The target is a DUF2007 domain-containing protein from Verrucomicrobiota.

Target sequence: MGFIWAVKLFYTGPVINTEMLVVMLEKHGINATQEFVDPNQPEDGDLNRPAKVFVPDEDYDRAYQLFYAEREDEL

Starting binder sequence: SRLDSPPAKIAREMLKRAAEVEEPLTKEEFEKLIEKIKEELLKELPEELHKIIEYVAKALKQNIDQLLKFRNAAYSQ

In silico complex, binder last:
Amino acid sequence: MGFIWAVKLFYTGPVINTEMLVVMLEKHGINATQEFVDPNQPEDGDLNRPAKVFVPDEDYDRAYQLFYAEREDEL
Amino acid sequence: SRLDSPPAKIAREMLKRAAEVEEPLTKEEFEKLIEKIKEELLKELPEELHKIIEYVAKALKQNIDQLLKFRNAAYSQ
Repeated sequence: MGFIWAVKLFYTGPVINTEMLVVMLEKHGINATQEFVDPNQPEDGDLNRPAKVFVPDEDYDRAYQLFYAEREDEL
Repeated sequence: SRLDSPPAKIAREMLKRAAEVEEPLTKEEFEKLIEKIKEELLKELPEELHKIIEYVAKALKQNIDQLLKFRNAAYSQ
């Protein structure tokens, strides 16, 4: 099966922040995915637990322009 | 791949509602918006979720500076 599965790490931070970021990416038509930094720890509802946000390769530059172009120290 | 815990789902819902205001907000305005959305969910969702709603609202307020940076960056173009 041929899919476009190529994704690129865009942000790492606590779940509460990754949820905001995913919401904003999706509003701009970017289908982000998330995973825990440590996938072996059971999900416990801790909103400060570290997670990663991935964006499709074809959307990375657009995502970067939306969130990084003016704020180098934030990302 | 999405985080599925009740707190994560409630956080996503609250943040989606906050994103419907498509303009930059000050910290005070965003805090008031979070409080408004919390009260909406308390009326809409059953009592067994109320402690979770309060937890999520508190976590949003504790992280408000970073949340605003992400949110407002998308509207400052």

All structures and effects described here come from computational prediction, so real binding may differ.

## Round 1: Leu15Phe

With Leu15Phe, in the binder's first helix, predicted binding is improved. The leucine rests against Glu19 and Met20 on a target helix, while the phenylalanine also reaches target Ile16 and Val23. Binder Phe30 and Ala59 come into contact with target Met20 and Leu47, respectively, although binder Leu60 leaves Ile16. The broader ring probably covers this largely nonpolar surface more fully. This variant becomes the parent sequence.

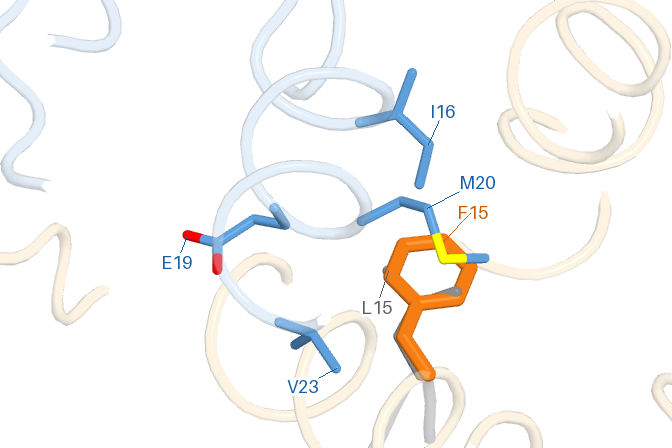
Leu15Phe, with the old side chain in gray, the new one in orange, and target Ile16, Glu19, Met20 and Val23 in blue. The close-ups each come from a single predicted structure, whose polar contacts are dashed; the description keeps to bonds found in a majority of the models.

## Round 2: Phe15Leu/Tyr55Glu

Phe15Leu/Tyr55Glu underperforms the parent sequence in silico. Going back to leucine gives up target Ile16 and Val23. In the binder's third helix, Tyr55 lies against target Leu47 and hydrogen bonds to its backbone, whereas glutamate finds no lasting partner. Undoing round 1 likely contributes, and the separate cost of losing the tyrosine is unknown.

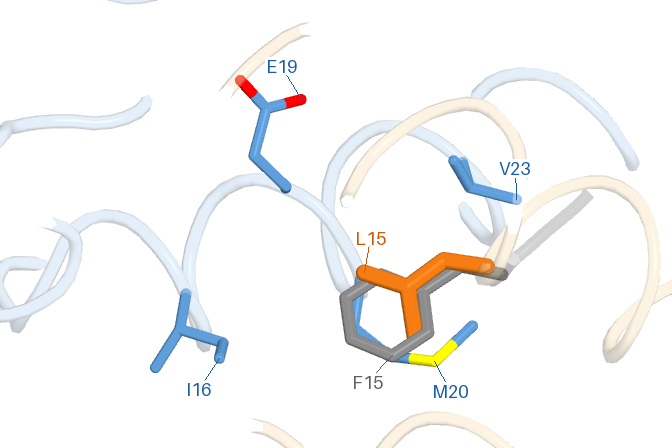
Phe15Leu beside target Ile16, Glu19, Met20 and Val23.

## Round 3: Arg12Leu/Gln66Leu

Arg12Leu/Gln66Leu makes the modelled interaction much weaker. Binder Arg12, in the first helix, forms a salt bridge with target Glu26, but leucine only grazes target Glu19 and Val23. In the third helix, Leu66 keeps the glutamine's contact with target Asn17 and adds Tyr11. The lost charge pair is a plausible cause, though the two mutations cannot be judged separately.

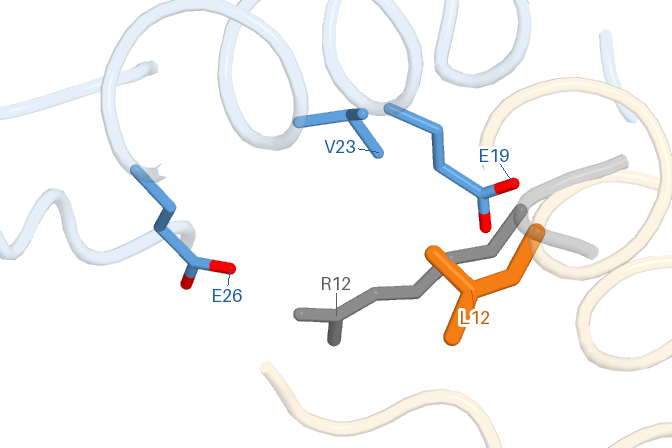
Arg12Leu with target Glu19, Val23 and Glu26.

## Round 4: Leu67Met

Predicted binding is reduced by Leu67Met, in the third helix. Both side chains touch target Ile16, Asn17 and Met20, and the only contact lost is between binder Arg71 and target Met20. That explains little, though branched leucine may fit this spot better than the more flexible methionine.

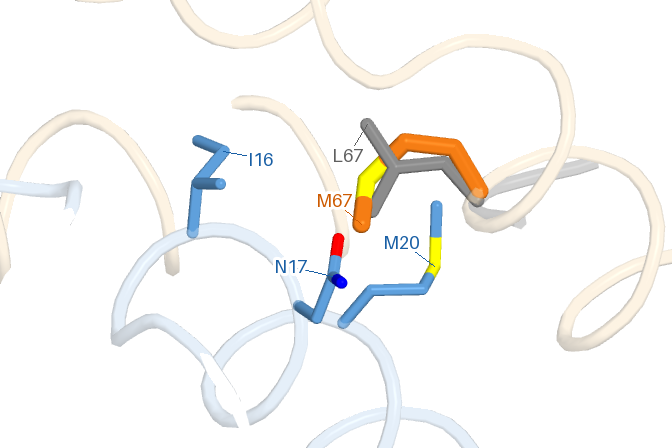
Leu67Met next to target Ile16, Asn17 and Met20.

## Round 5: Ala19Gln/Tyr55Ser

For Ala19Gln/Tyr55Ser, predicted binding is far weaker. Ala19, in the binder's first helix, sits against target Lys27, while the longer glutamine merely brushes Met20, Met24 and Lys27. Serine at binder position 55 retains neither the packing nor the backbone hydrogen bond with target Leu47, and binder Tyr75 also loses target Met24. Loosening separate parts of the interface together may explain the size of the drop.

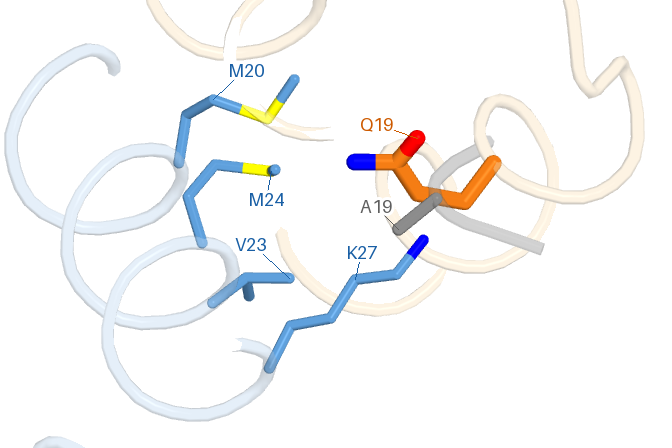
Ala19Gln among target Met20, Val23, Met24 and Lys27.

## Round 6: Leu3Trp

The modelled interaction gets weaker with Leu3Trp, in the binder's N-terminal loop. Leucine contacts target Val15 and the strand residues Gln34 and Phe36. Tryptophan keeps these and extends to target Glu35 and Ala51, so the contacts alone do not explain the decline. The bulky indole may be awkward to accommodate here.

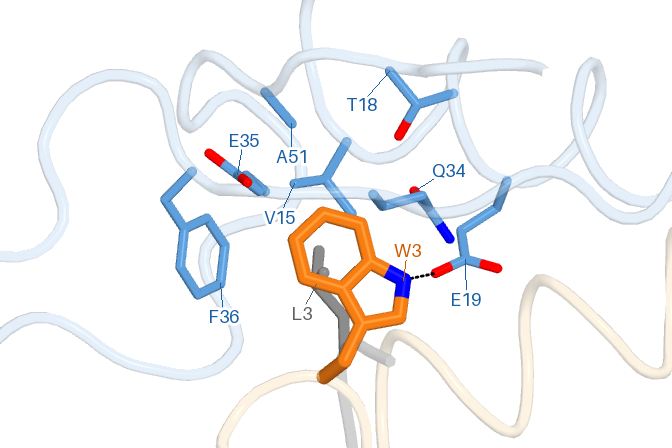
Leu3Trp with target Val15, Gln34, Glu35, Phe36, Ala51 and nearby residues.

## Round 7: Phe15Leu/Gln62Glu

Phe15Leu/Gln62Glu reduces predicted binding. Binder position 15 again loses target Ile16 and Val23, and binder Phe30 comes away from target Met20. Position 62, in the third helix, has no stable contact with the target as either glutamine or glutamate. Given round 1, removing the ring is the likelier cause, although the added charge could also matter.

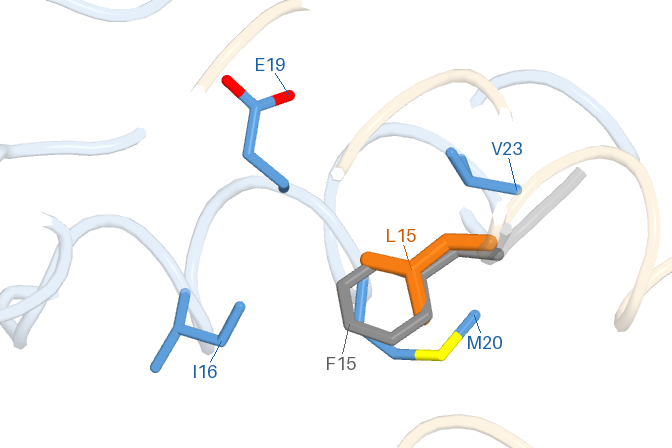
Phe15Leu shown against target Ile16, Glu19, Met20 and Val23.

## Round 8: Arg2Val/Asp4His

Arg2Val/Asp4His leaves predicted binding essentially unchanged. In the N-terminal loop, binder Arg2 trades its salt bridge with target Glu26 for valine's glancing contacts with target Gln34, Phe36 and Glu43. Binder position 4 still hydrogen bonds to Glu43 through its backbone, which needs no particular side chain. The salt bridge may be dispensable, or other changes may offset its loss. Neither mutation is kept.

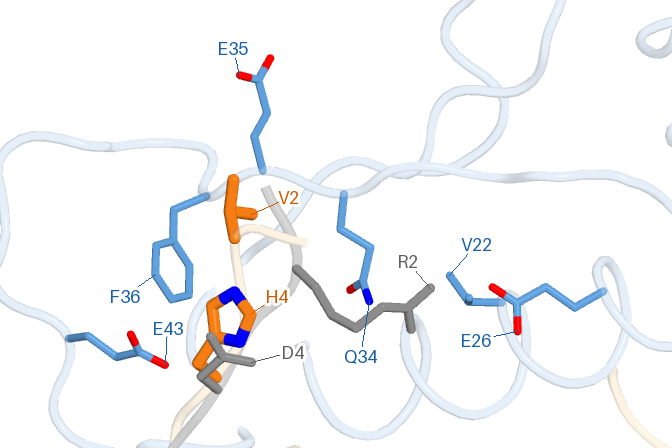
Arg2Val/Asp4His with target residues including Glu26, Gln34, Phe36 and Glu43.

## Round 9: Ala19Leu

The single mutation Ala19Leu underperforms in silico. The leucine reaches target Val23 and Met24, and a backbone hydrogen bond to Lys27 replaces the alanine's packing there. Around it, however, binder Lys16 loses target Val23, binder Glu22 stops packing against Lys27, and binder Phe30 loses Met20. A larger side chain seems to win its own contacts by displacing others.

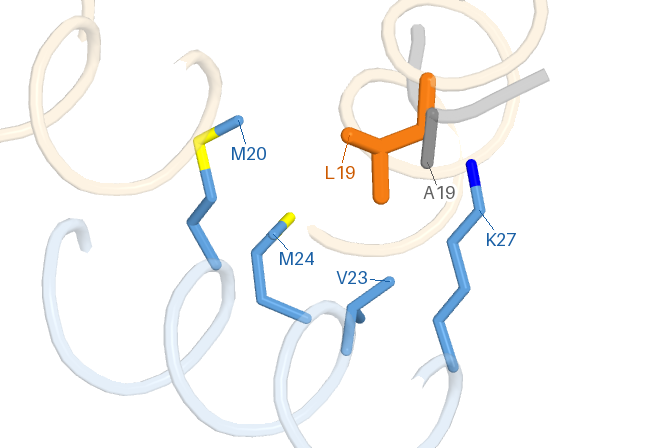
Ala19Leu facing target Met20, Val23, Met24 and Lys27.

## Round 10: Ala59Val

With Ala59Val, in the third helix, the modelled interaction gets stronger. Alanine touches only target Leu47, whereas valine spans from that loop residue to Ile16 on the target helix. Binder Ala19 also shifts from target Lys27 to Met24. The extra methyl groups probably fill a small gap between hydrophobic side chains. Val59 joins Phe15 in the parent sequence.

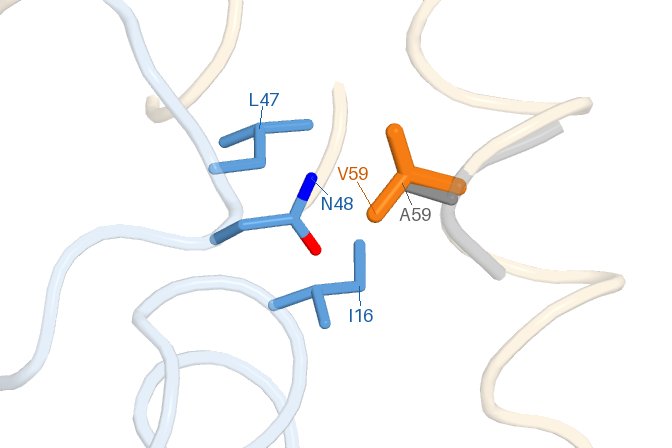
Ala59Val with target Ile16, Leu47 and Asn48.

## Round 11: Glu22Asp

Predicted binding is about the same after Glu22Asp, in the loop following the first helix. The shorter aspartate no longer packs against target Lys27 but preserves the salt bridge, and binder Ala19 gains a backbone hydrogen bond to that lysine. Either acid appears adequate, and the parent sequence keeps Glu22.

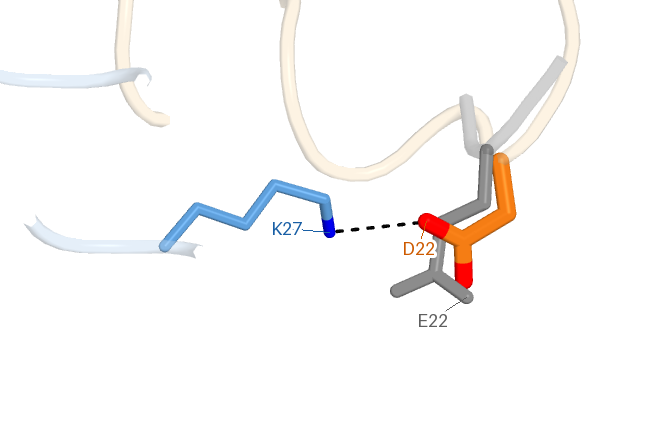
Glu22Asp beside target Lys27.

## Round 12: Leu3Phe

Leu3Phe performs on a par with the parent sequence in silico. Like tryptophan, phenylalanine adds target Glu35 and Ala51 to the contacts with Val15, Gln34 and Phe36. Meanwhile, binder Ala19 loses target Met24. The smaller ring seems better tolerated than the indole, but its extra reach brings no clear benefit, so Leu3 stays for the next round.

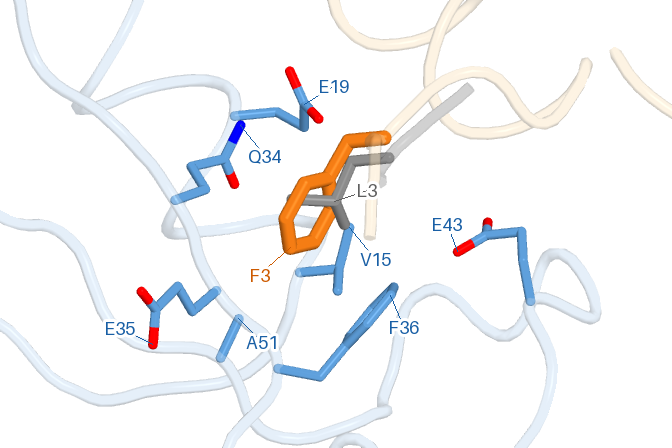
Leu3Phe with target residues including Val15, Gln34, Glu35, Phe36 and Ala51.

## Round 13: Leu3Phe/Asp4Asn

Leu3Phe/Asp4Asn outperforms the parent sequence in silico. Binder Phe3 makes the same contacts as in round 12, and Asn4 retains the aspartate's backbone hydrogen bond to target Glu43, so the contacts do not account for the gain. Since Leu3Phe alone is neutral, Asp4Asn appears to make the difference, at least alongside Phe3. Removing a negative charge may ease repulsion from the target's acidic loop, which carries Glu43, Asp44 and Asp46. Both mutations are carried forward.

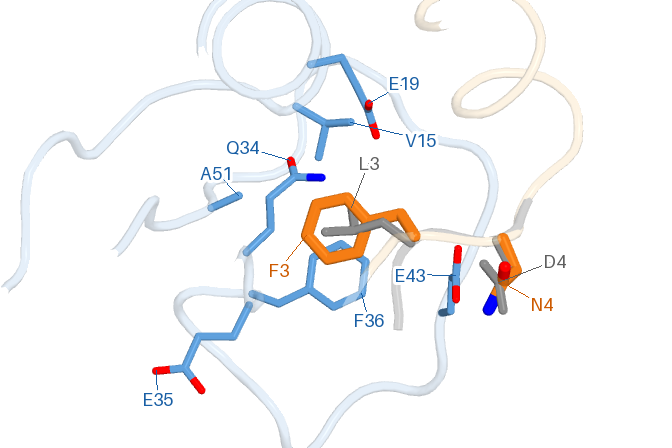
Leu3Phe/Asp4Asn with target Val15, Glu19, Gln34, Glu35, Phe36, Glu43 and Ala51.

## Round 14: Arg12Lys/Leu67His

With Arg12Lys/Leu67His, predicted binding is sharply reduced. In the current parent sequence, Arg12 pairs with target Glu19. Lysine has the same charge, yet only skims Glu19 and Val23. Binder His67 still touches target Ile16 and Met20 and adds hydrogen bonds to Asn17 and the Ile16 backbone, while binder Phe30 and Phe70 lose Met20 and Asn17, respectively. The broken salt bridge, the cost of burying a polar ring, or both could be responsible.

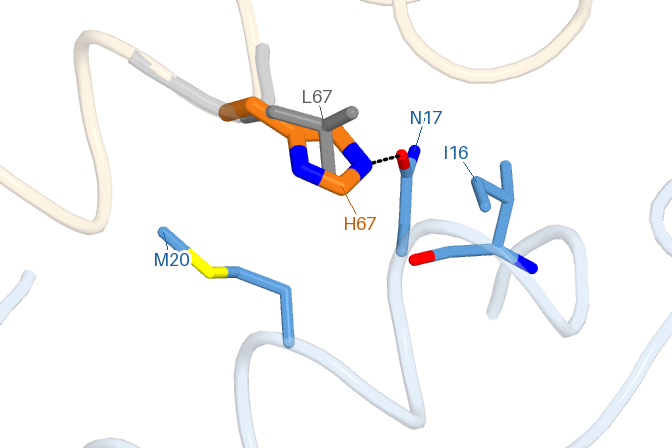
Leu67His next to target Ile16, Asn17 and Met20.

## Round 15: Ser5Lys

The modelled interaction holds steady with Ser5Lys, in the N-terminal loop. Lysine keeps both the backbone hydrogen bond and the packing with target Glu43, and also touches Gly45. It forms no salt bridge with the acidic loop, which may be why the positive charge adds little. The parent sequence retains Ser5.

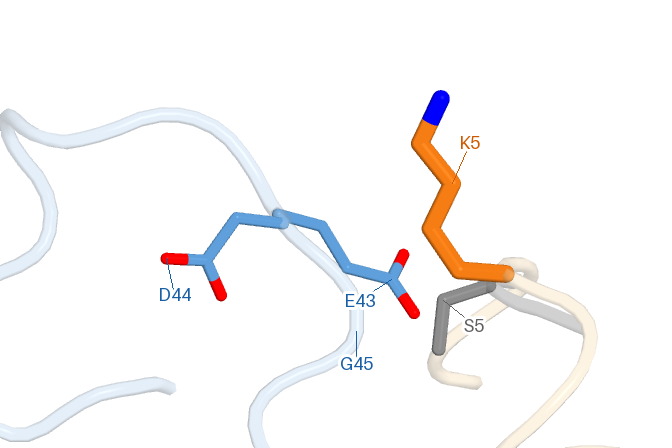
Ser5Lys alongside target Glu43, Asp44 and Gly45.

## Round 16: Tyr75Arg

Tyr75Arg, in the binder's C-terminal tail, has no appreciable effect on predicted binding. Tyrosine leans on target Met24 and Lys27, whereas arginine makes no persistent contact. This suggests that the tyrosine's packing contributes little. The mutation is not adopted.

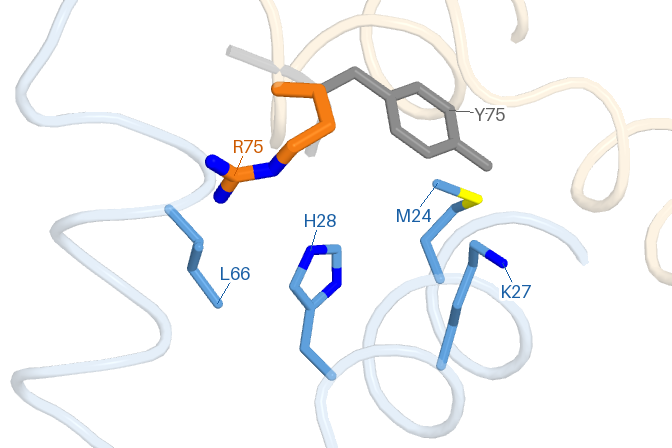
Tyr75Arg with target Met24, Lys27, His28 and Leu66.

## Round 17: Phe3His/Ala74Trp

Phe3His/Ala74Trp underperforms in silico by a wide margin. Binder His3 gains hydrogen bonds to target Glu19 and Gln34 but loses Glu35 and Ala51. At the end of the third helix, Ala74 contacts only target His28, while tryptophan also spreads over Met24, Leu25, Leu66 and Phe67. Elsewhere, binder Phe30 and Gln66 lose target Met20 and Asn17, respectively. The tryptophan may shift the helix, or histidine may be too polar for its site, and this pairing cannot distinguish the two.

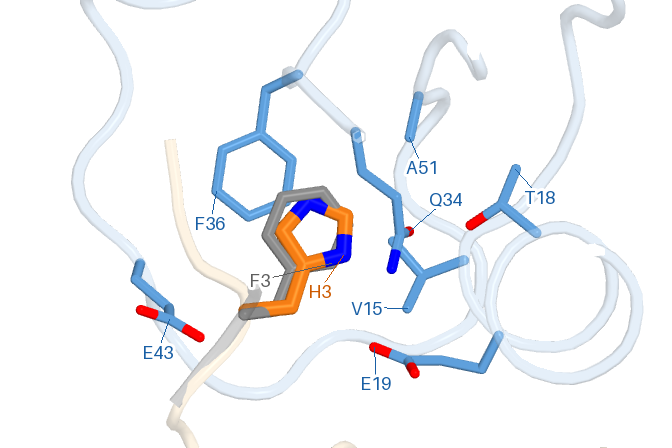
Phe3His with target residues including Val15, Glu19, Gln34, Phe36 and Ala51.

## The resulting design

The best design overall comes from round 13 and carries Leu3Phe/Asp4Asn/Leu15Phe/Ala59Val. Its predicted binding is far stronger than that of the starting binder, and its interface is modelled with confidence.

Final binder sequence: SRFNSPPAKIAREMFKRAAEVEEPLTKEEFEKLIEKIKEELLKELPEELHKIIEYVAKVLKQNIDQLLKFRNAAYSQ

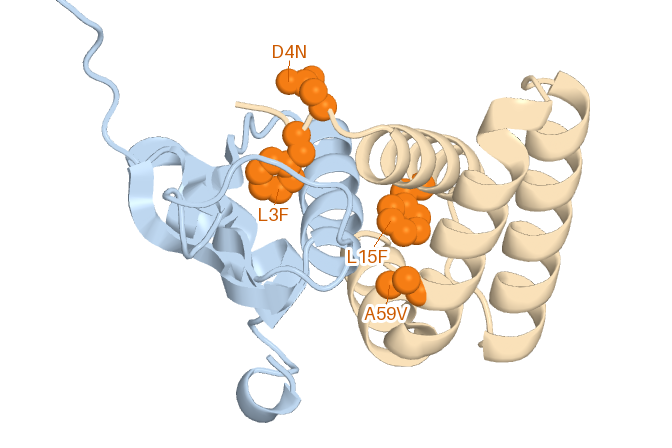
The final complex, with the target in pale blue, the binder in pale orange, and side chains that differ from the start as orange spheres.

## What this target wants from a binder

The predictions favor well-fitted hydrophobic coverage of target Ile16, Met20, Val23 and Leu47. The clearest support is for phenylalanine at binder position 15 and valine at 59, with leucine preferred over methionine at 67 and alanine over leucine at 19.

In the binder's N-terminal loop, they favor Phe3 against target Val15 and Phe36, together with a neutral Asn4 whose backbone bonds to target Glu43. Binder Arg12, which pairs with a target glutamate, and Tyr55, which holds target Leu47, also look worth keeping, although each is changed only in double mutants. Either acid at binder position 22 serves target Lys27, and positions 5 and 75 tolerate the substitutions tried.

The predictions argue against shrinking binder Phe15, enlarging Ala19 or placing tryptophan at position 3. Histidine at 3 or 67 and tryptophan at 74 are also suspect, with less certainty because they appear only in pairs. On this target, extra contacts alone are a poor guide to predicted binding, so check what a new side chain costs the rest of the interface.